# Side-chain substitutions in a minibinder against Gp37

The target is the Gp37 protein: MAATVEIIDALVARLQARLPGLQVEYFPERPAEYRLNHPAGALLVSYLSSQFAAPVDAGIVAQPRTLKLSVTVVLRQLNGRTGAVAVLDDVRRALVGYRLPDCRKLQAAGERFLGQNSNLWQYATDFTALAMQVEEDEVDADPRLSQVNHEEHP

The starting minibinder is: MKTLEEFLKELREEMRGVIEAGVKGEIDEEEYEDKKVALFLWLQHYISIAGEELKKELGFEKEEEVQEYLKKYFNKEWEKELEEQKKRNQ

Modelled complex:
């Protein structure tokens, strides 16, 4: 199963491919050090949470996992074909129905206005992806164990 | 996860630093505004993560009420700190 970081990297890569006129990056760890260096604006990607459902198998722990992912749109224009509203449409077109590693197709989950400061318009648009959380196979996780002869039946 | 009190304390500390840099002329107007936006987005990100706990703590039924309350808090604290620093540098 893909690591969470691999899933987020794929989301960033998808947005970079589909919206090449914008800076696409991870949400900054140190916001006060952030500098918007792109004249048009940025898309900031974050992993918000996961919800885990009850295991679907009696013999192993395999749980449906719903990831919640967010794209923050920060643009210098609100209106027009290159404005924040149009960019939100482009983000949804790029992501809804797209498959991230080991996930079902992304679905739109919500979208909201965050605010406006000076010439920067800010929105968030959220998505969910369904994946599985499965227990690690102890034999595969430890190379010494993967070389041990074992019975062919459980 | 940071509590609301912990987060707001850190937020105010970051505000103070950005405003100080701006008032002292250590950063230009564009950088000042970018940093202000970054701190506002940091607040929005925190709300997105802690929304259910925040509704309980603040006594609200909807996340929109939390967002409005904390947005007003952000703006009020920013202006308060800015005014205080301007007085010190006059």
């Amino acid at each position: 199963m893909a690591a969470t970081v691999e899933i987020i990297d794929a989301l960033v890569a998808r947005l970079q491919a589909r919206l090449p006129g914008l800076q696409v990056e991870y949400f900054p760890e140190r916001p006060a050090e952030y500098r918007l260096n792109h004249p048009a604006g940025a898309l900031l990607v974050s992993y918000l949470s996961s919800q885990f459902a009850a295991p679907v198998d009696a013999g192993i722990v395999a749980q449906p996992r719903t990831l919640k992912l967010s794209v923050t749109v920060v643009l210098r224009q609100l209106n027009g074909r290159t404005g924040a509203v149009a960019v939100l449409d482009d983000v949804r077109r790029a992501l809804v129905g797209y498959r991230l590693p080991d996930c079902r197709k992304l679905q739109a989950a919500g979208e909201r206005f965050l605010g406006q400061n000076s010439n920067l318009w800010q929105y968030a648009t959220d998505f969910t992806a369904l994946a599985m959380q499965v227990e690690e196979d102890e034999v595969d996780a430890d190379p010494r164990l993967s070389q041990v002869n074992h019975e062919e039946h459980p | 996860m940071k509590t609301l009190e912990e987060f707001l304390k850190e937020l105010r500390e970051e505000m103070r630093g950005v405003i100080e840099a701006g008032v002292k002329g250590e950063i230009d107007e564009e950088e000042y505004e970018d940093k202000k936006v970054a701190l506002f987005l940091w607040l929005q990100h925190y709300i997105s993560i802690a929304g259910e706990e925040l509704k309980k703590e603040l006594g609200f039924e909807k996340e929109e009420e939390v967002q409005e309350y904390l947005k007003k808090y952000f703006n009020k604290e920013w202006e308060k700190e800015l005014e205080e620093q301007k007085k010190r540098n006059q």

Every structure here is a computed model of binder and target, so the outcomes are predictions too, not measurements.

## The middle of binder helix 2

Step 1 is Leu39Val, and predicted affinity increases. Binder Leu39 only grazes target Pro31 and Ala32, and valine keeps just a light touch on Pro31. Elsewhere, binder Val18 settles against target Ala32, and binder Asp34 switches its salt bridge from target Arg35 to Arg76. The smaller side chain may help indirectly, by letting the binder seat differently. This variant becomes the current lead.

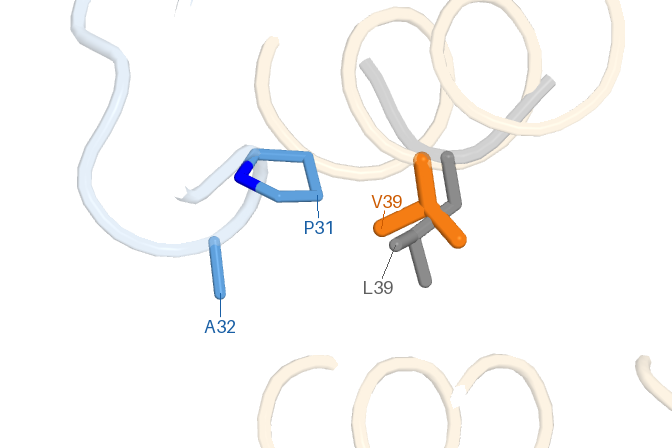
Leu39Val beside target Pro31 and Ala32, with the old side chain in gray, the new one in orange and target residues in blue. In every panel, a dashed line is a polar contact in that particular model; some don't hold up in repeat predictions, and the text doesn't count them.

With Val37Tyr in step 2, predicted affinity decreases sharply. Binder Val37 rests against target Asn117, Leu120 and Gln122, all on strands, whereas the tyrosine variant cannot be placed reliably on the target. A large aromatic ring probably does not fit the space that valine fills.

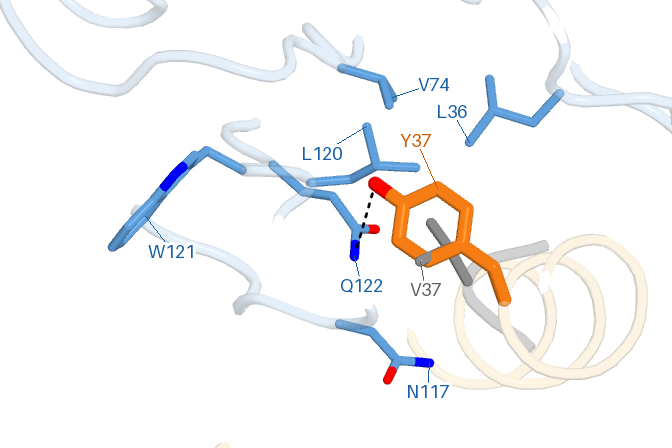
Val37Tyr with target Val74, Asn117, Leu120 and Gln122.

Step 3, Leu41Phe, comes out far behind in the prediction. Binder Leu41 sits among target Phe27, Thr72 and Gln122, and with phenylalanine the model finds no convincing complex. Both side chains are hydrophobic, so the likely problem is the size and rigid shape of the ring.

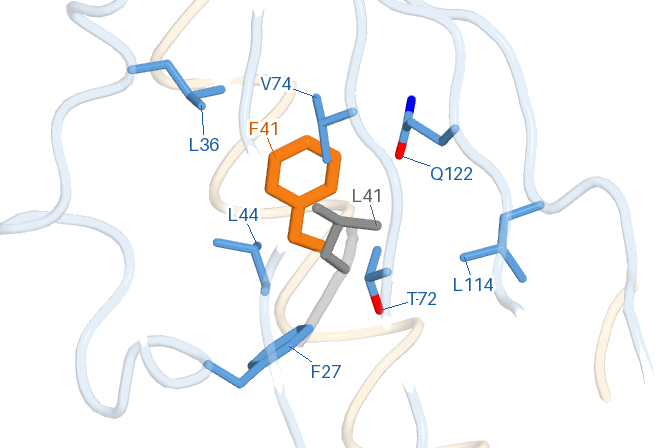
Leu41Phe among target Phe27, Thr72, Val74 and Gln122.

Leu41Val, in step 4, makes the design less likely to bind, by the model. Valine still meets target Phe27, Thr72 and Gln122, and some contacts even appear elsewhere, so the contacts alone do not explain the drop. The shorter side chain may fill the same space less snugly.

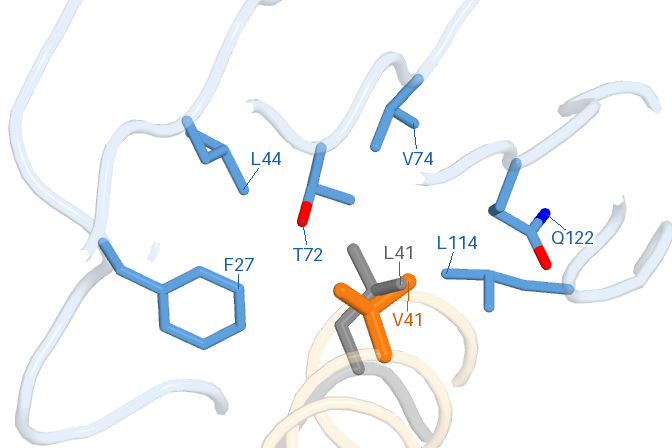
Leu41Val with target Phe27, Thr72 and Gln122.

Step 5 combines Val37Tyr + Gln44Val, and predicted affinity falls steeply. In the current lead, binder Val37 lies against target Asn117, Leu120 and Gln122, and binder Gln44 against target Leu114. The variant has no dependable binding arrangement. Since Val37Tyr does this alone, the step says little about valine at 44.

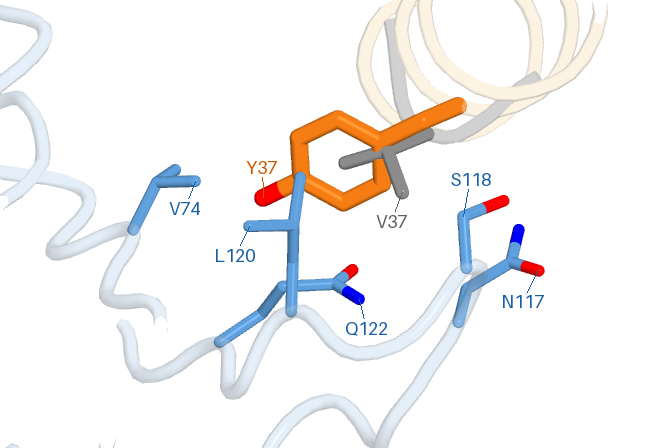
Val37Tyr near target Asn117, Ser118, Leu120 and Gln122.

## The early turns of helix 2 and their surroundings

In step 6, Asp34Lys + Ala38Gly lands far behind in the prediction. Binder Asp34 touches target Leu36 and pairs with Arg76, while binder Ala38 rests on target Pro31. After the substitutions, the binder's placement is uncertain. Lysine could repel the arginine, and glycine removes a packing methyl group and tends to destabilize helices. Either or both could be responsible.

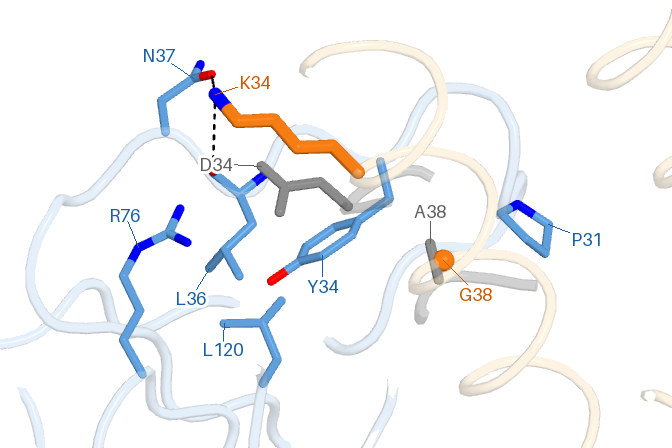
Asp34Lys + Ala38Gly with target Pro31, Tyr34, Leu36 and Arg76.

Step 7 is Val37Asp, and predicted affinity decreases. Valine's packing against target Asn117, Leu120 and Gln122 gives way to contact and hydrogen bonds with target Ser118. Binder Phe40 also shifts from target Leu114 and Gln122 to Asn117. The hydrogen bonds apparently do not repay the lost packing and the cost of taking a charge out of water.

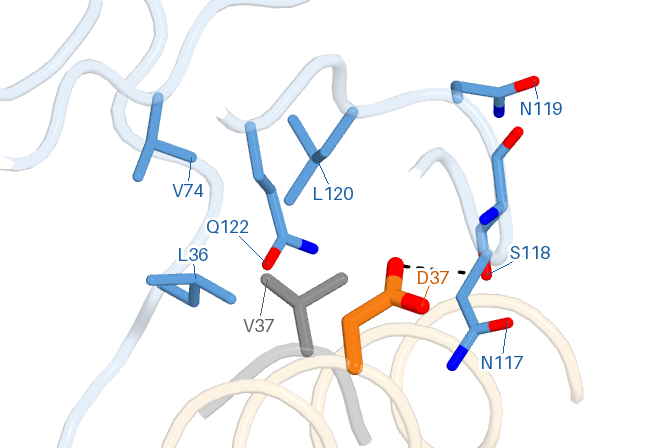
Val37Asp with target Asn117, Ser118, Leu120 and Gln122.

Lys36Tyr, step 8, leaves predicted affinity about the same. Binder Lys36 has no lasting contact with the target, while tyrosine reaches target Asn117. That extra touch, probably at the rim of the interface, brings no clear benefit, and the current lead keeps lysine.

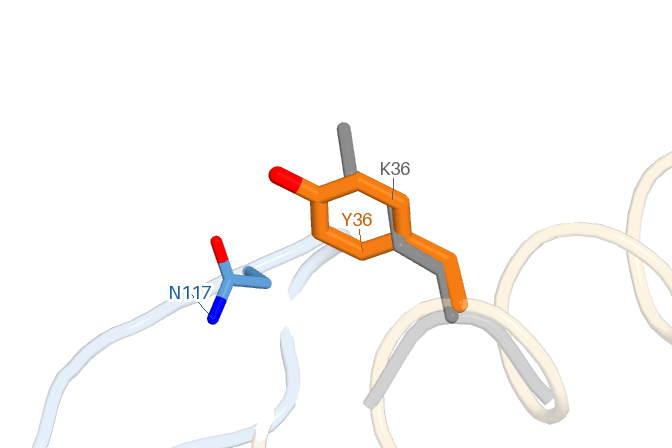
Lys36Tyr next to target Asn117.

Step 9, Asp34Phe, comes out behind in the prediction. The ring lies against target Tyr34, Arg35, Leu36, Val74 and Leu120, a broader surface than aspartate covers. However, the salt bridge to target Arg76 is gone, as is a hydrogen bond from binder Lys71 to the backbone of target Leu114. Charge pairing seems to be worth more here than added bulk.

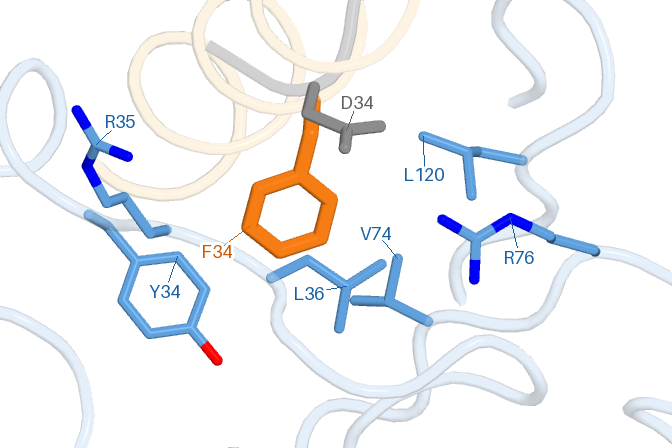
Asp34Phe among target Tyr34, Arg35, Leu36, Arg76 and Leu120.

With Ala38Ile + Gln67Arg in step 10, the design is more likely to bind, by the model. Binder Ala38 reaches only target Pro31, whereas isoleucine also meets target Tyr34, a good nonpolar match for both rings. On helix 3, binder Gln67 skims target Arg112, and arginine lies against it despite their shared positive charge. Binder Lys35 also gains a hydrogen bond to the backbone of target Tyr34. Isoleucine offers the easier explanation, but neither substitution is tested alone. Both are carried into the current lead.

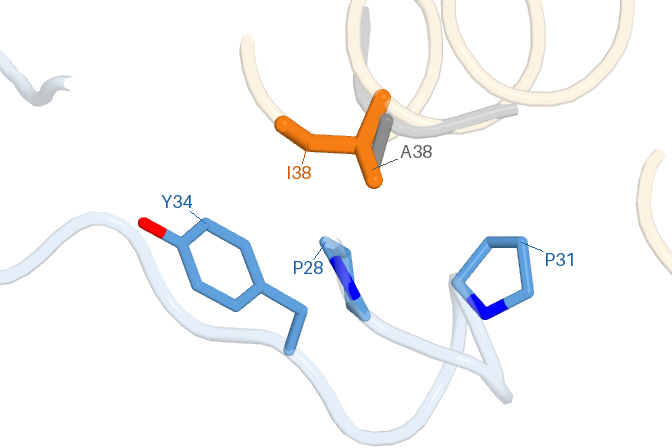
Ala38Ile with target Pro28, Pro31 and Tyr34.

Step 11, Glu30Ile + Glu33His, finishes roughly level in the prediction. Binder Glu30 forms a salt bridge with target Arg76, while isoleucine finds no steady partner. Binder Glu33 only brushes target Asn117, and histidine rests on target Ser118. A loss and a gain may cancel, or both may be minor. Neither substitution is kept.

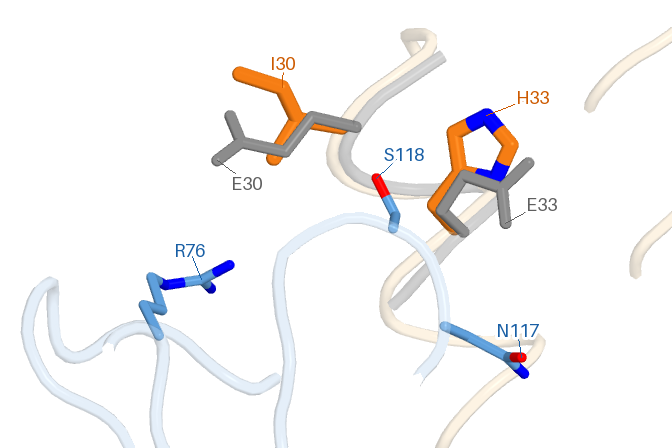
Glu30Ile + Glu33His with target Arg76, Asn117 and Ser118.

For Ile38Thr + Phe40Met in step 12, predicted affinity decreases greatly. Threonine still touches target Pro31 and Tyr34, but brings a smaller, more polar surface to them. Binder Phe40 leans on target Leu114, whereas methionine hardly reaches target Gln122. Binder Lys35 also loses its hydrogen bond to the backbone of target Tyr34. Poorer hydrophobic packing is a plausible cause, though the blame cannot be divided between the two positions.

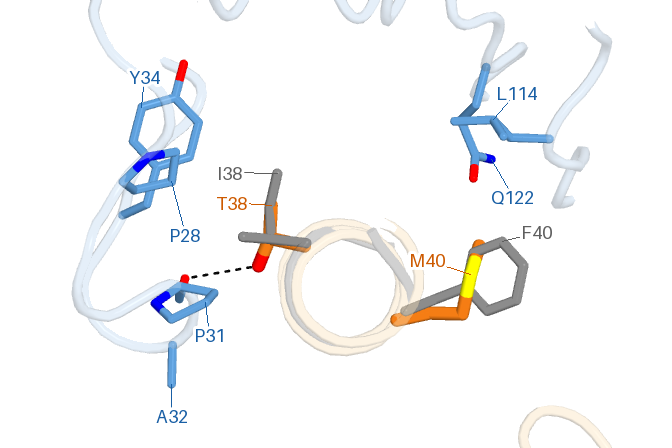
Ile38Thr + Phe40Met with target Pro31, Tyr34, Leu114 and Gln122.

## Helix 2 against target Phe27 and the strands

Step 13 is His45Arg, and predicted affinity increases markedly. Binder His45 lies against target Phe27 and hydrogen-bonds to target Ser46. Arginine keeps both interactions and adds packing against Ser46. Farther away, binder Glu14 gains a salt bridge to target Arg30 and contact with Ala32, and binder Val39 closes onto target Pro31. In exchange, binder Phe40 leaves target Leu114, and binder Ser48 loses its hydrogen bond to target Arg112.

Arginine may suit this site because its long, flexible chain can lie along an aromatic ring while its tip donates hydrogen bonds. The substitution joins the current lead.

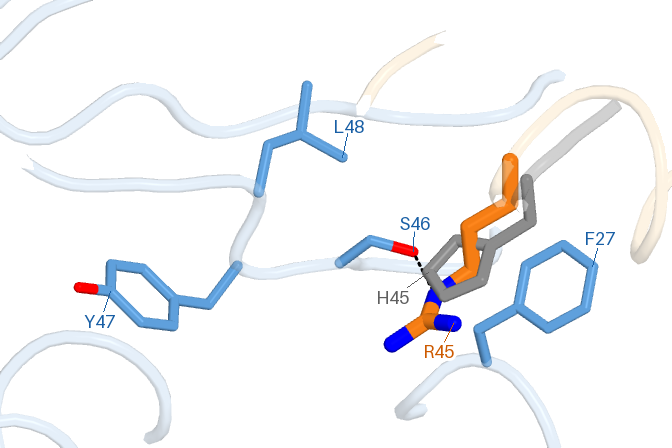
His45Arg with target Phe27, Ser46, Tyr47 and Leu48.

Val37Met, step 14, falls behind in the prediction. Methionine keeps valine's contacts with target Leu120 and Gln122 and adds Val74 and Asn117. Meanwhile, binder Leu41 loses target Val74, binder Arg45 loses its packing against target Ser46, and the salt bridge from binder Glu14 to target Arg30 breaks. The longer side chain appears to gain its contacts at the expense of the wider fit.

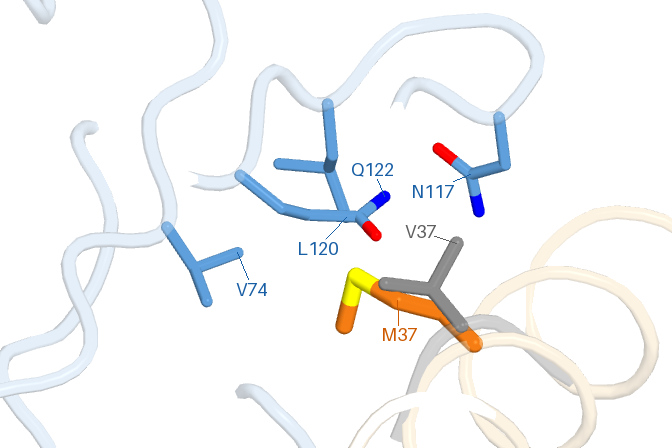
Val37Met among target Val74, Asn117, Leu120 and Gln122.

In step 15, Glu33Asp + Arg45Tyr makes binding much less likely, by the model. Binder Glu33 is scarcely in contact with target Asn117 and Asn119, while aspartate hydrogen-bonds to target Ser118. Tyrosine covers target Phe27, Ser46 and Leu48 but lacks arginine's hydrogen bond to Ser46. The contacts that binder Glu14 and Val39 gained in step 13 also disappear. This points toward position 45, although a contribution from Glu33Asp cannot be excluded.

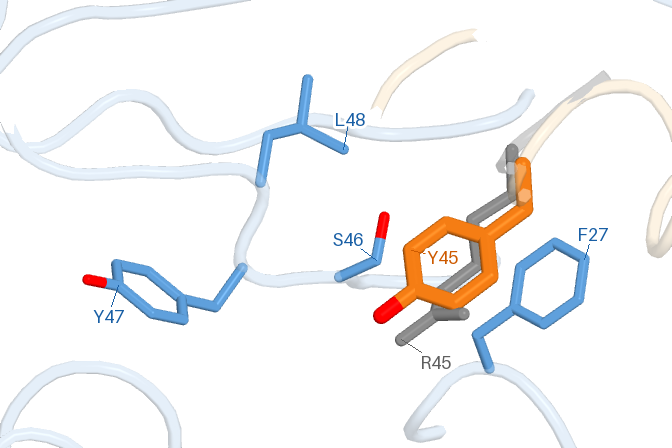
Arg45Tyr with target Phe27, Ser46 and Leu48.

Step 16, Leu41Thr, brings a large decrease in predicted affinity. In the current lead, binder Leu41 is surrounded by target Phe27, Thr72, Val74, Leu114 and Gln122. Threonine no longer reaches Val74 or Leu114. It probably underfills this largely nonpolar pocket while placing a hydroxyl group in it.

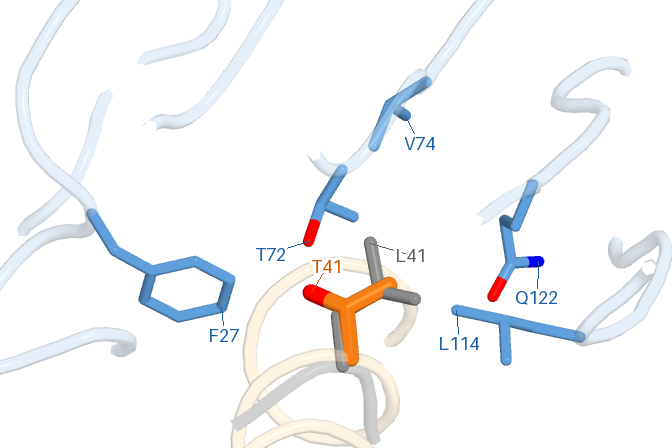
Leu41Thr among target Phe27, Thr72, Val74, Leu114 and Gln122.

Leu41Arg, in step 17, trails far behind in the prediction. Leucine occupies that same pocket, but the arginine variant yields no trustworthy complex from which to read contacts. Burying a long, charged side chain among mostly nonpolar neighbors is the likely obstacle.

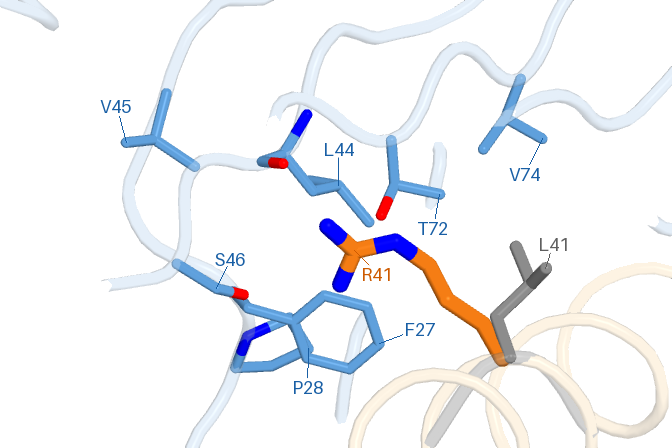
Leu41Arg, laid onto the earlier design's pose, with target Phe27, Leu44, Thr72 and Val74.

## The interface as a whole

The best design is the one from step 13. It carries Ala38Ile + Leu39Val + His45Arg + Gln67Arg and comes out far ahead of the start in the prediction, with a confidently modelled interface.

Its sequence is: MKTLEEFLKELREEMRGVIEAGVKGEIDEEEYEDKKVIVFLWLQRYISIAGEELKKELGFEKEEEVREYLKKYFNKEWEKELEEQKKRNQ

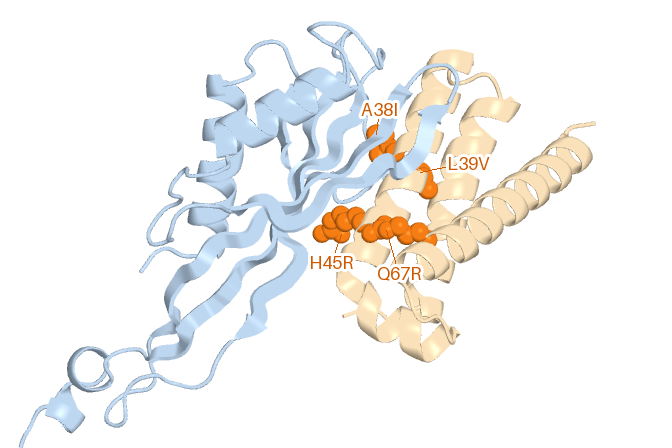
The final complex, with the target in pale blue, the binder in pale orange and the side chains that differ from the start as orange spheres.

Against Gp37, the predictions favor a binder helix with closely fitted nonpolar side chains at its center. Binder position 41 does best with leucine, in the pocket formed by target Phe27, Thr72, Val74, Leu114 and Gln122. Binder position 37 does best with a compact valine against target Leu120 and Gln122. Near target Pro31, the model prefers valine at binder position 39 and isoleucine at 38, though the latter's gain is seen only together with Gln67Arg.

Around that center, the predictions favor specific polar partners: arginine at binder position 45 for target Phe27 and Ser46, and aspartate at binder position 34 for target Arg76. Binder positions 30, 33 and 36 look more tolerant, on limited evidence.

The substitutions to avoid, by the model, are larger or charged side chains at binder position 37, aromatic, shorter, polar or charged ones at 41, and loss of the acid at 34. Paired substitutions also cast doubt on glycine or threonine at 38, methionine at 40 and tyrosine at 45. Touching more of the target does not by itself raise predicted affinity, especially when it costs a salt bridge or a neighbor's packing.